User: The target is a bacterial MarR-family DNA-binding transcriptional regulator: MSTAKLTPRRGVDWIGYNLKITQHRLRQRLDAELARFGITAPQNAALLAVASNPRISNAELARAAFVTPQTMQAILVNLERGGLIVRSPHPEHGRVIMTELTTVGQKAVADGAKAADAVEKQMLSMLSTEEARLLCELLKRCAAALDDEPSDS

The starting minibinder is: YYEEVFRYWMSTMRAYKKRINAAAERGDMALVRALASEYSDFEQRMEPIENEAVDEDERRRRENQ

Computed backbone of the complex, before any changes:
């Protein structure tokens, strides 16, 4: 039982506050590590989505990244001009454009994974293996409890 | 007609992708960017041609229904 359930959410001992601080530092460290490889966070998100579905269309990519098609188009143009992706027509659906990684793009995905792994290792460096496993499970349960779907869905 | 446009575009894309990959393996990132820019220009030229091929196929299908 949290000792903070009847007080404002401003205490340094509240789980919600510590989640906010941890996420903020995690994001800052990850952005710094990605920058060392010359990759922005939006570019990394787009590259991961393409890697996960090598024949993903532009429309599918925008939906997966939760951005407008216009925003995704700008990201893809920059990635293409950098030589990280190539775009081409869909074999069965005219007017649909497909996106594929080059070897430069594949290396960028691997570098992004290395950045994420390094930050994760640092974040968990003061935890035992059992503590890390329990933390992961507890965070998943808390996230499920906070599902933002409408109550009458 | 669409099939001919598609095959031409895909053949060109595969050639550029191979050249980009080879340049990247050599560490020649200036060539990577130059080839990527050339392919982007090709893509822009092909877009209206591919659109016309799709429109022509749709028109012919309606005439044959």
């Amino acid at each position: 039982m949290s000792t903070a359930k009847l007080t404002p959410r401003r205490g340094v001992d509240w789980i919600g506050y510590n989640l906010k601080i941890t996420q903020h530092r995690l994001r800052q460290r990850l952005d710094a590590e990605l920058a060392r490889f010359g990759i922005t966070a939006p570019q990394n998100a787009a590259l991961l989505a393409v890697a996960s579905n090598p024949r993903i269309s532009n429309a599918e990519l925008a939906r997966a990244a939760f951005v407008t098609p216009q925003t995704m188009q700008a990201i893809l143009v920059n990635l293409e001009r950098g030589g990280l992706i190539v775009r081409s027509p869909h074999p069965e659906h005219g007017r649909v454009i497909m996106t594929e990684l080059t070897t430069v793009g594949q290396k960028a995905v691997a570098d992004g994974a290395k950045a994420a792994d390094a930050v994760e290792k640092q974040m968990l460096s003061m935890l035992s293996t059992e503590e890390a496993r329990l933390l992961c499970e507890l965070l998943k349960r808390c996230a499920a409890a906070l599902d933002d779907e409408p109550s009458d869905s | 007609y669409y099939e001919e446009v598609f095959r031409y575009w895909m053949s060109t894309m595969r050639a550029y992708k191979k050249r980009i990959n080879a340049a990247a393996e050599r560490g020649d990132m200036a060539l990577v960017r130059a080839l990527a820019s050339e392919y982007s220009d090709f893509e822009q030229r092909m877009e209206p041609i591919e659109n016309e091929a799709v429109d022509e196929d749709e028109r012919r299908r309606r005439e044959n229904q």

Reply: All structures and changes in binding described here are predictions, not measurements.

User: The binder's Met10, in helix 1, rests on the target's Ser88 and Pro89. Does M10F disrupt association?

Reply: No, predicted association improves, and the replacement is kept. Phe10 reaches target Pro91 and Met98, and binder Arg14 gains a salt bridge to target Glu100. The ring probably fills this patch better, although helix 2 loses some contacts.

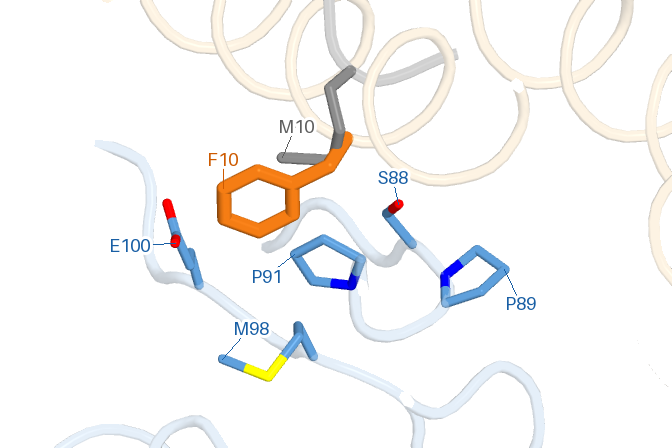
M10F (old side chain gray, new orange) beside target Ser88, Pro89, Pro91 and Met98 (blue). In every panel, a dashed line is a polar contact in that particular model; the discussion ignores those that don't recur across predictions.

User: In helix 1, Trp9 lies against target Ser88 and Pro89, while Arg14 pairs with target Glu100. Is W9N+R14M a stronger binder than the best design so far?

Reply: No, it is predicted to be far weaker, with no reliable placement on the target. Losing the ring, the charge or both may be responsible.

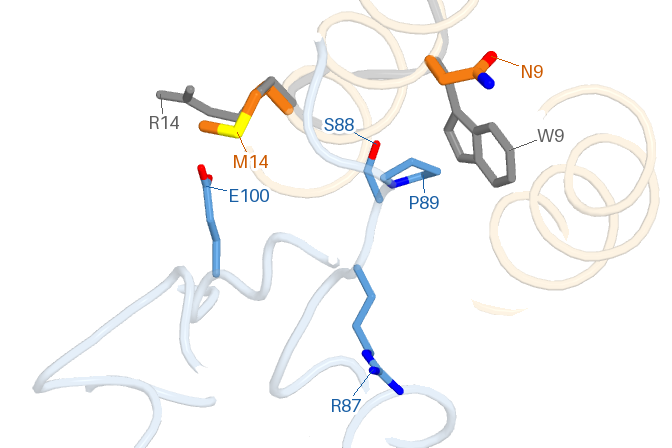
W9N+R14M laid onto the earlier pose, near target Ser88, Pro89 and Glu100.

User: Tyr39, in helix 2, hydrogen-bonds to the backbone of target Arg87. Is Y39E predicted to be an improvement?

Reply: No, a large step backward, and its binding position is uncertain. Glutamate probably cannot reproduce that bond and may repel target Glu80.

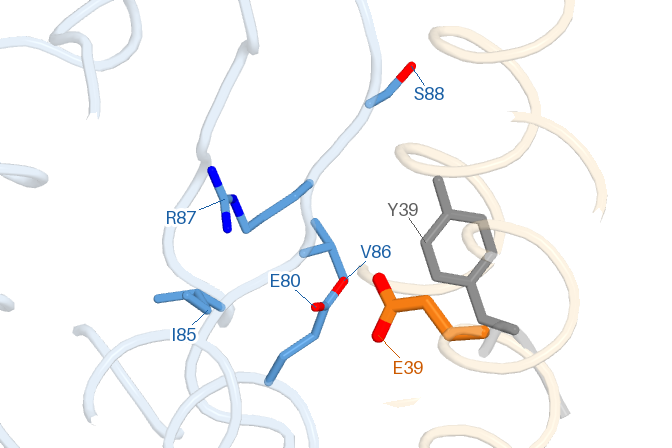
Y39E laid onto the earlier pose, near target Glu80, Val86 and Arg87.

User: Glu43, also in helix 2, sits near target Glu80. If E43R were built, would it beat the best design so far?

Reply: Most likely, yes, and it is carried forward. Arg43 forms a salt bridge with Glu80, presumably turning repulsion into attraction. Binder Val32 also meets target Val104.

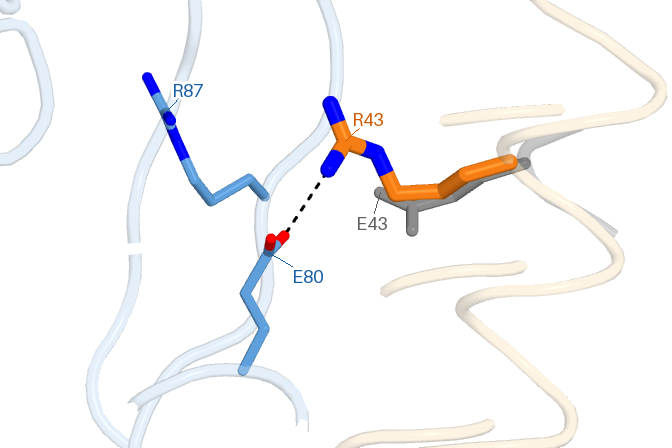
E43R beside target Glu80 and Arg87.

User: Besides that bridge, the binder has Phe10 touching target Pro91 and Met98, with a backbone hydrogen bond to Ser88. Is F10L+R43Y a weaker or stronger partner?

Reply: Much weaker, the prediction suggests. Leu10 only grazes Ser88, and Tyr43 leans on target Arg87 without the salt bridge. Either loss could matter.

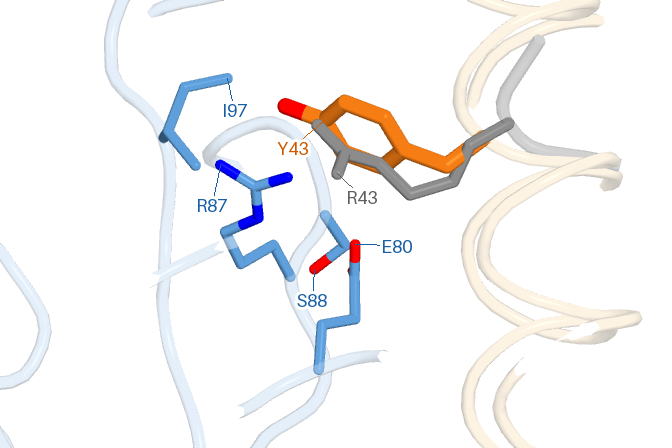
R43Y beside target Glu80 and Arg87.

User: Phe6, in helix 1, covers the target's Pro89, Pro91 and Gly94. Tell me whether F6E gains or loses affinity.

Reply: It loses predicted affinity. Glu6 keeps Pro91 and Gly94 but releases Pro89; a charged group probably suits proline rings less than an aromatic face does.

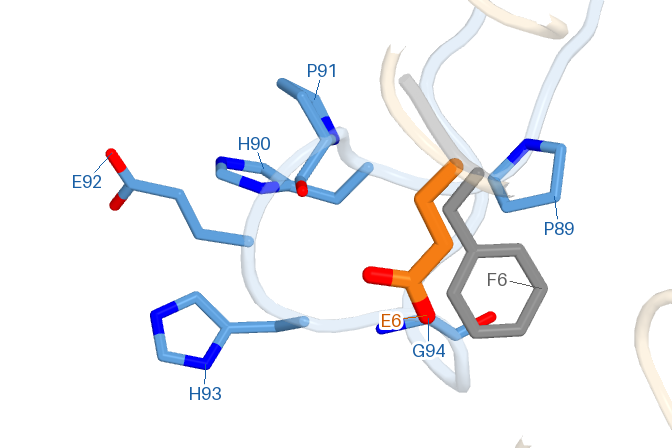
F6E beside target Pro89, Pro91 and Gly94.

User: Does F10G, which removes the binder's ring beside target Pro91 and Met98, disrupt association?

Reply: Yes, predicted association is severely disrupted. Gly10 makes no lasting contact, and binder Arg14 and Lys17 stop packing against target Glu100. Glycine likely leaves a gap and may loosen the helix.

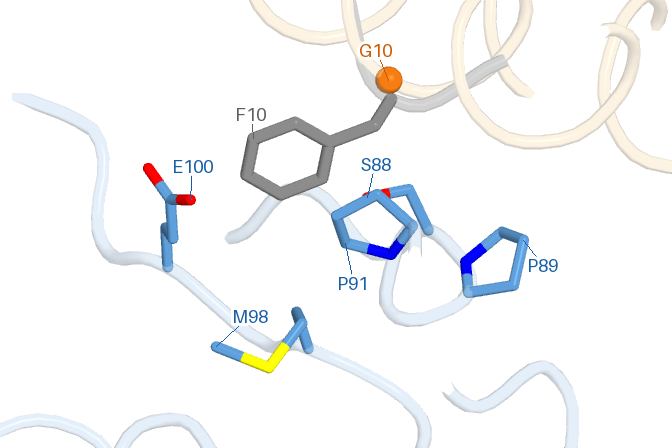
F10G beside target Pro91, Met98 and Glu100.

User: Arg7, in helix 1, brushes target Pro91, and binder Tyr39 bonds to target Arg87's backbone. Is R7T+Y39H stronger than the best design so far?

Reply: No, it is computed to be far weaker. Thr7 still brushes Pro91, while His39 keeps the bond and adds contacts with target Glu80 and Val86. Binder Val32 leaves target Val104, but the contacts hardly explain so large a drop.

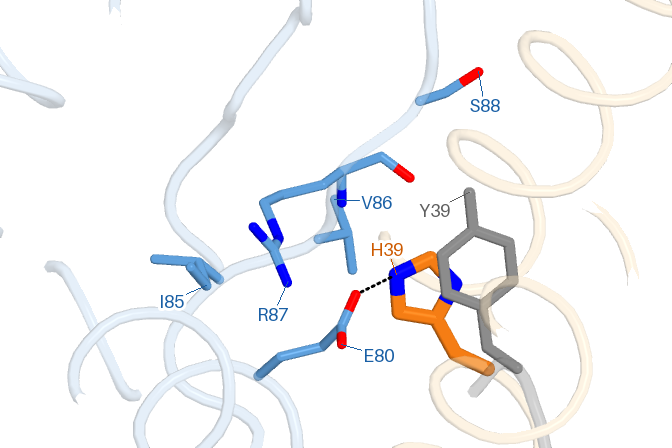
Y39H beside target Glu80, Val86 and Arg87.

User: In helix 1, Tyr8 has no stable target contact, while Phe10 meets target Pro91 and Met98. Is Y8I+F10M predicted to be an improvement?

Reply: No, a step backward. Ile8 also stays clear, and Met10 settles on target Ser88 and Pro89. The missing phenylalanine is the likelier cause, though this pair cannot establish that.

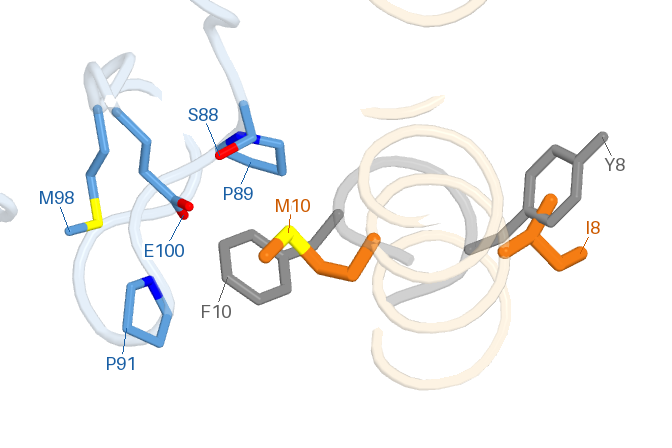
Y8I+F10M with target Ser88, Pro89, Pro91 and Met98.

User: Ala36, in helix 2, touches target Arg81. If built, would A36G beat the best design so far?

Reply: Probably not; they are predicted to be about even, so alanine stays. Gly36 skims target Glu80, Arg81 and Gly83. A new backbone hydrogen bond between binder Ser37 and Arg81 may offset the lost packing.

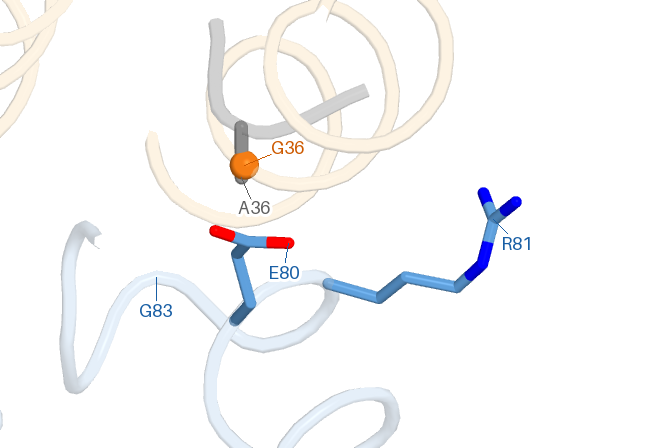
A36G beside target Glu80, Arg81 and Gly83.

User: Asp57, late in helix 2, forms a salt bridge with target Arg95. Is D57E a weaker or stronger partner?

Reply: Apparently neither, as modelled, and it is not kept. Glu57 scarcely reaches Arg95, suggesting that this particular bridge contributes little.

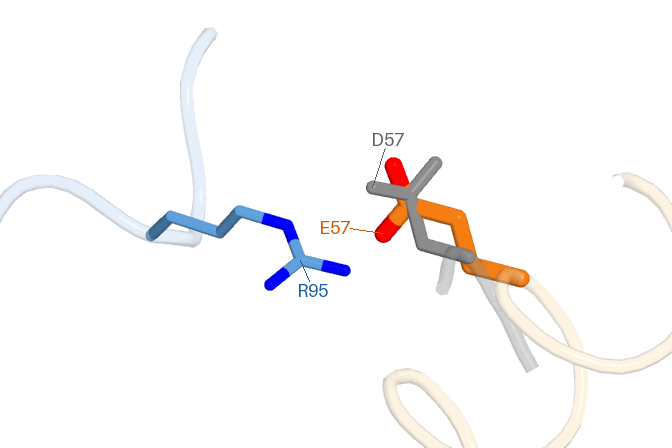
D57E beside target Arg95.

User: Glu3, early in helix 1, just grazes target Pro91. Tell me whether E3D gains or loses affinity.

Reply: Neither; predicted affinity is essentially unchanged, and Glu3 stays. Asp3 has the same charge and glancing contact, so the target probably senses little difference.

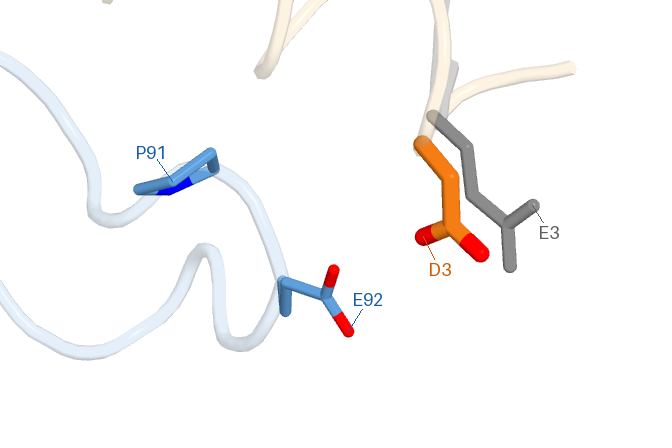
E3D beside target Pro91 and Glu92.

User: Asn21, in helix 1, hydrogen-bonds to the backbone and side chain of target Thr103, and binder Ala36 touches target Arg81. Does N21Y+A36L disrupt association?

Reply: Yes, predicted association suffers greatly, and no dependable arrangement emerges. Tyrosine may break those bonds, leucine may crowd Arg81, or both.

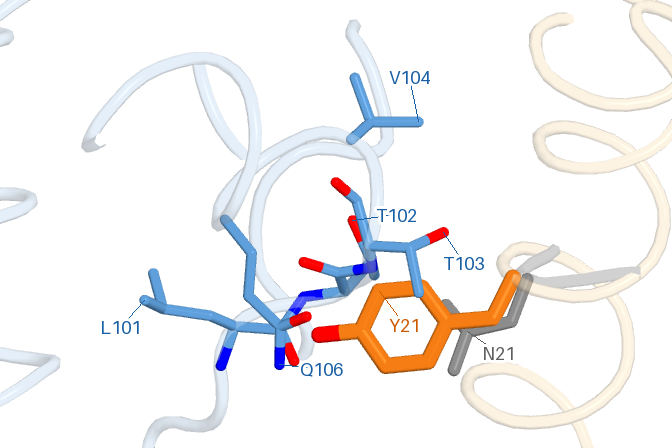
N21Y laid onto the earlier pose, near target Thr102, Thr103 and Val104.

User: F10M alone exchanges the binder's ring at target Pro91 and Met98 for the original side chain. Is it stronger than the best design so far?

Reply: No, it is predicted to be weaker. Met10 rests only on target Pro89, and binder Arg14 and Lys17 lose packing against target Glu100. This replacement could therefore account for the drop with Y8I+F10M.

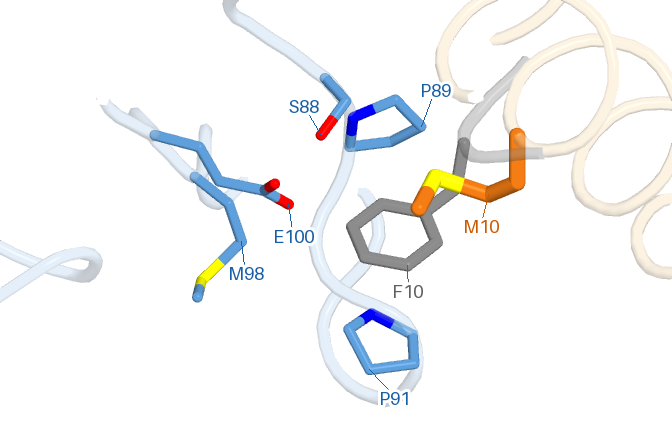
F10M beside target Pro89, Pro91, Met98 and Glu100.

User: Binder Phe10 meets target Pro91 and Met98, and binder Arg14 bridges to target Glu100. Is F10L+R14S predicted to be an improvement?

Reply: No, a major step backward. Leu10 hardly reaches target Ser88, and Ser14 holds nothing steadily. Lost packing and lost charge pairing may both contribute.

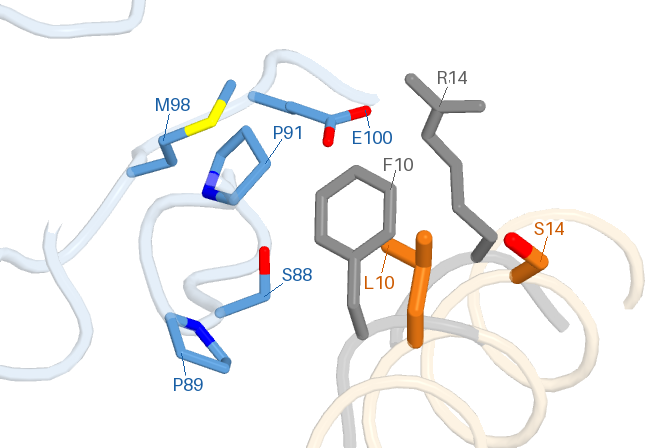
F10L+R14S beside target Ser88, Pro91, Met98 and Glu100.

User: F6Y adds a hydroxyl to the binder's ring over target Pro89, Pro91 and Gly94. If built, would it beat the best design so far?

Reply: Probably not; the prediction puts them about level, so Phe6 remains. Tyr6 covers the same residues, suggesting that the ring is what matters.

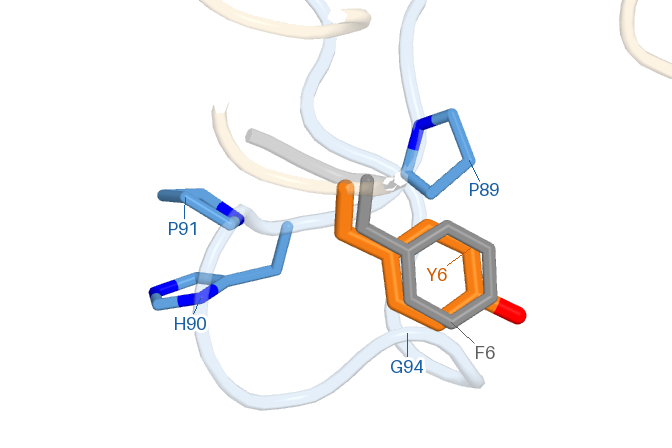
F6Y beside target Pro89, Pro91 and Gly94.

User: Lys17, in helix 1, lies along target Val86 and forms a salt bridge with Glu100. Is K17T a weaker or stronger partner?

Reply: Weaker, by prediction. Thr17 only brushes Val86; being short and uncharged, it probably replaces neither lysine's packing nor its bridge.

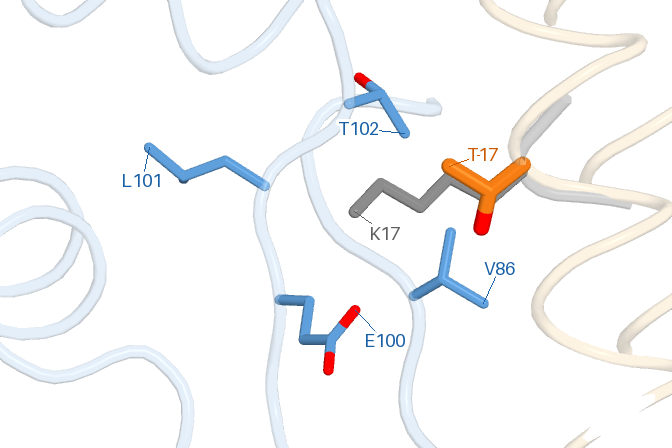
K17T beside target Val86 and Glu100.

User: In helix 2, Ala36 touches target Arg81, and Glu50 touches target Pro89. Tell me whether A36G+E50W gains or loses affinity.

Reply: It gains predicted affinity, and both replacements are kept. Trp50 covers target Pro89 and Gly94 and hydrogen-bonds to Gly94's backbone. Gly36 makes only light contact, while binder Ser37 bonds to Arg81. The gain comes despite binder Phe6 leaving Gly94 and Phe10 leaving target Pro91 and Met98. Since A36G alone is neutral, tryptophan probably drives the improvement, possibly with glycine's help.

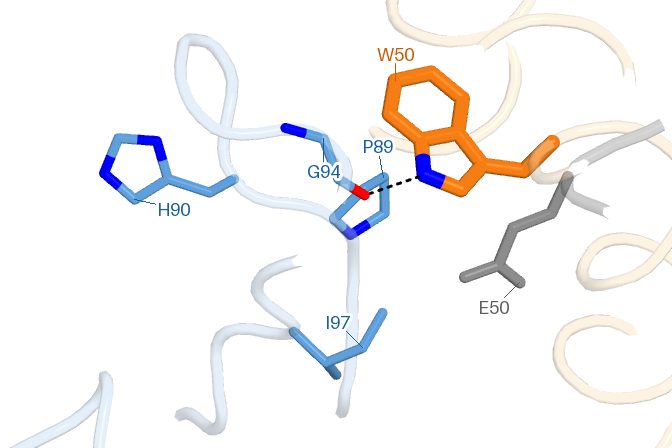
E50W beside target Pro89 and Gly94.

User: Which design is best overall?

Reply: The one carrying M10F+A36G+E43R+E50W, predicted to bind far better than the start, with a confidently modelled interface: YYEEVFRYWFSTMRAYKKRINAAAERGDMALVRALGSEYSDFRQRMEPIWNEAVDEDERRRRENQ

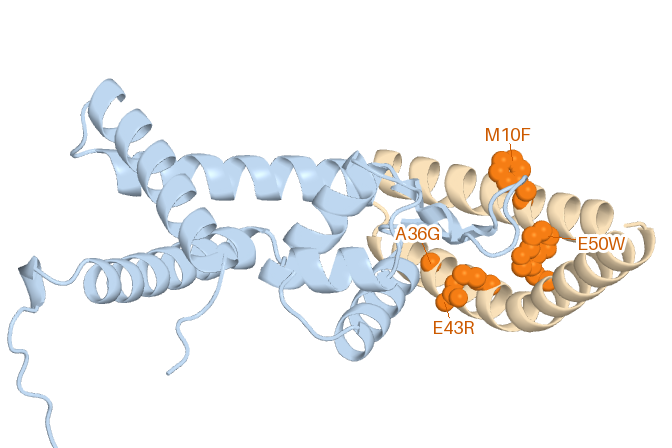
The final complex, with the target pale blue, the binder pale orange and side chains that differ from the start as orange spheres.

User: What does this target want from a binder?

Reply: The predictions favor aromatic side chains around the target's stretch from Ser88 to Gly94: phenylalanine or tyrosine at binder position 6, phenylalanine at 10, and probably tryptophan at 9 and 50. Phe10 outperforms methionine and glycine, although its contacts fade in the final complex.

They also favor long, positive side chains facing the target's glutamates: Arg43 for Glu80, and Lys17 and probably Arg14 for Glu100. Binder Tyr39 and Asn21 supply hydrogen bonds to target Arg87 and Thr103, respectively. The evidence for positions 9, 14, 21 and 50 comes only from paired replacements.

Alanine or glycine suits binder position 36, and either acidic residue serves at 3 and 57. The predictions argue against glutamate at 6, 39 or 43, against giving up the ring at 10, and against short, uncharged side chains opposite the target's Glu100.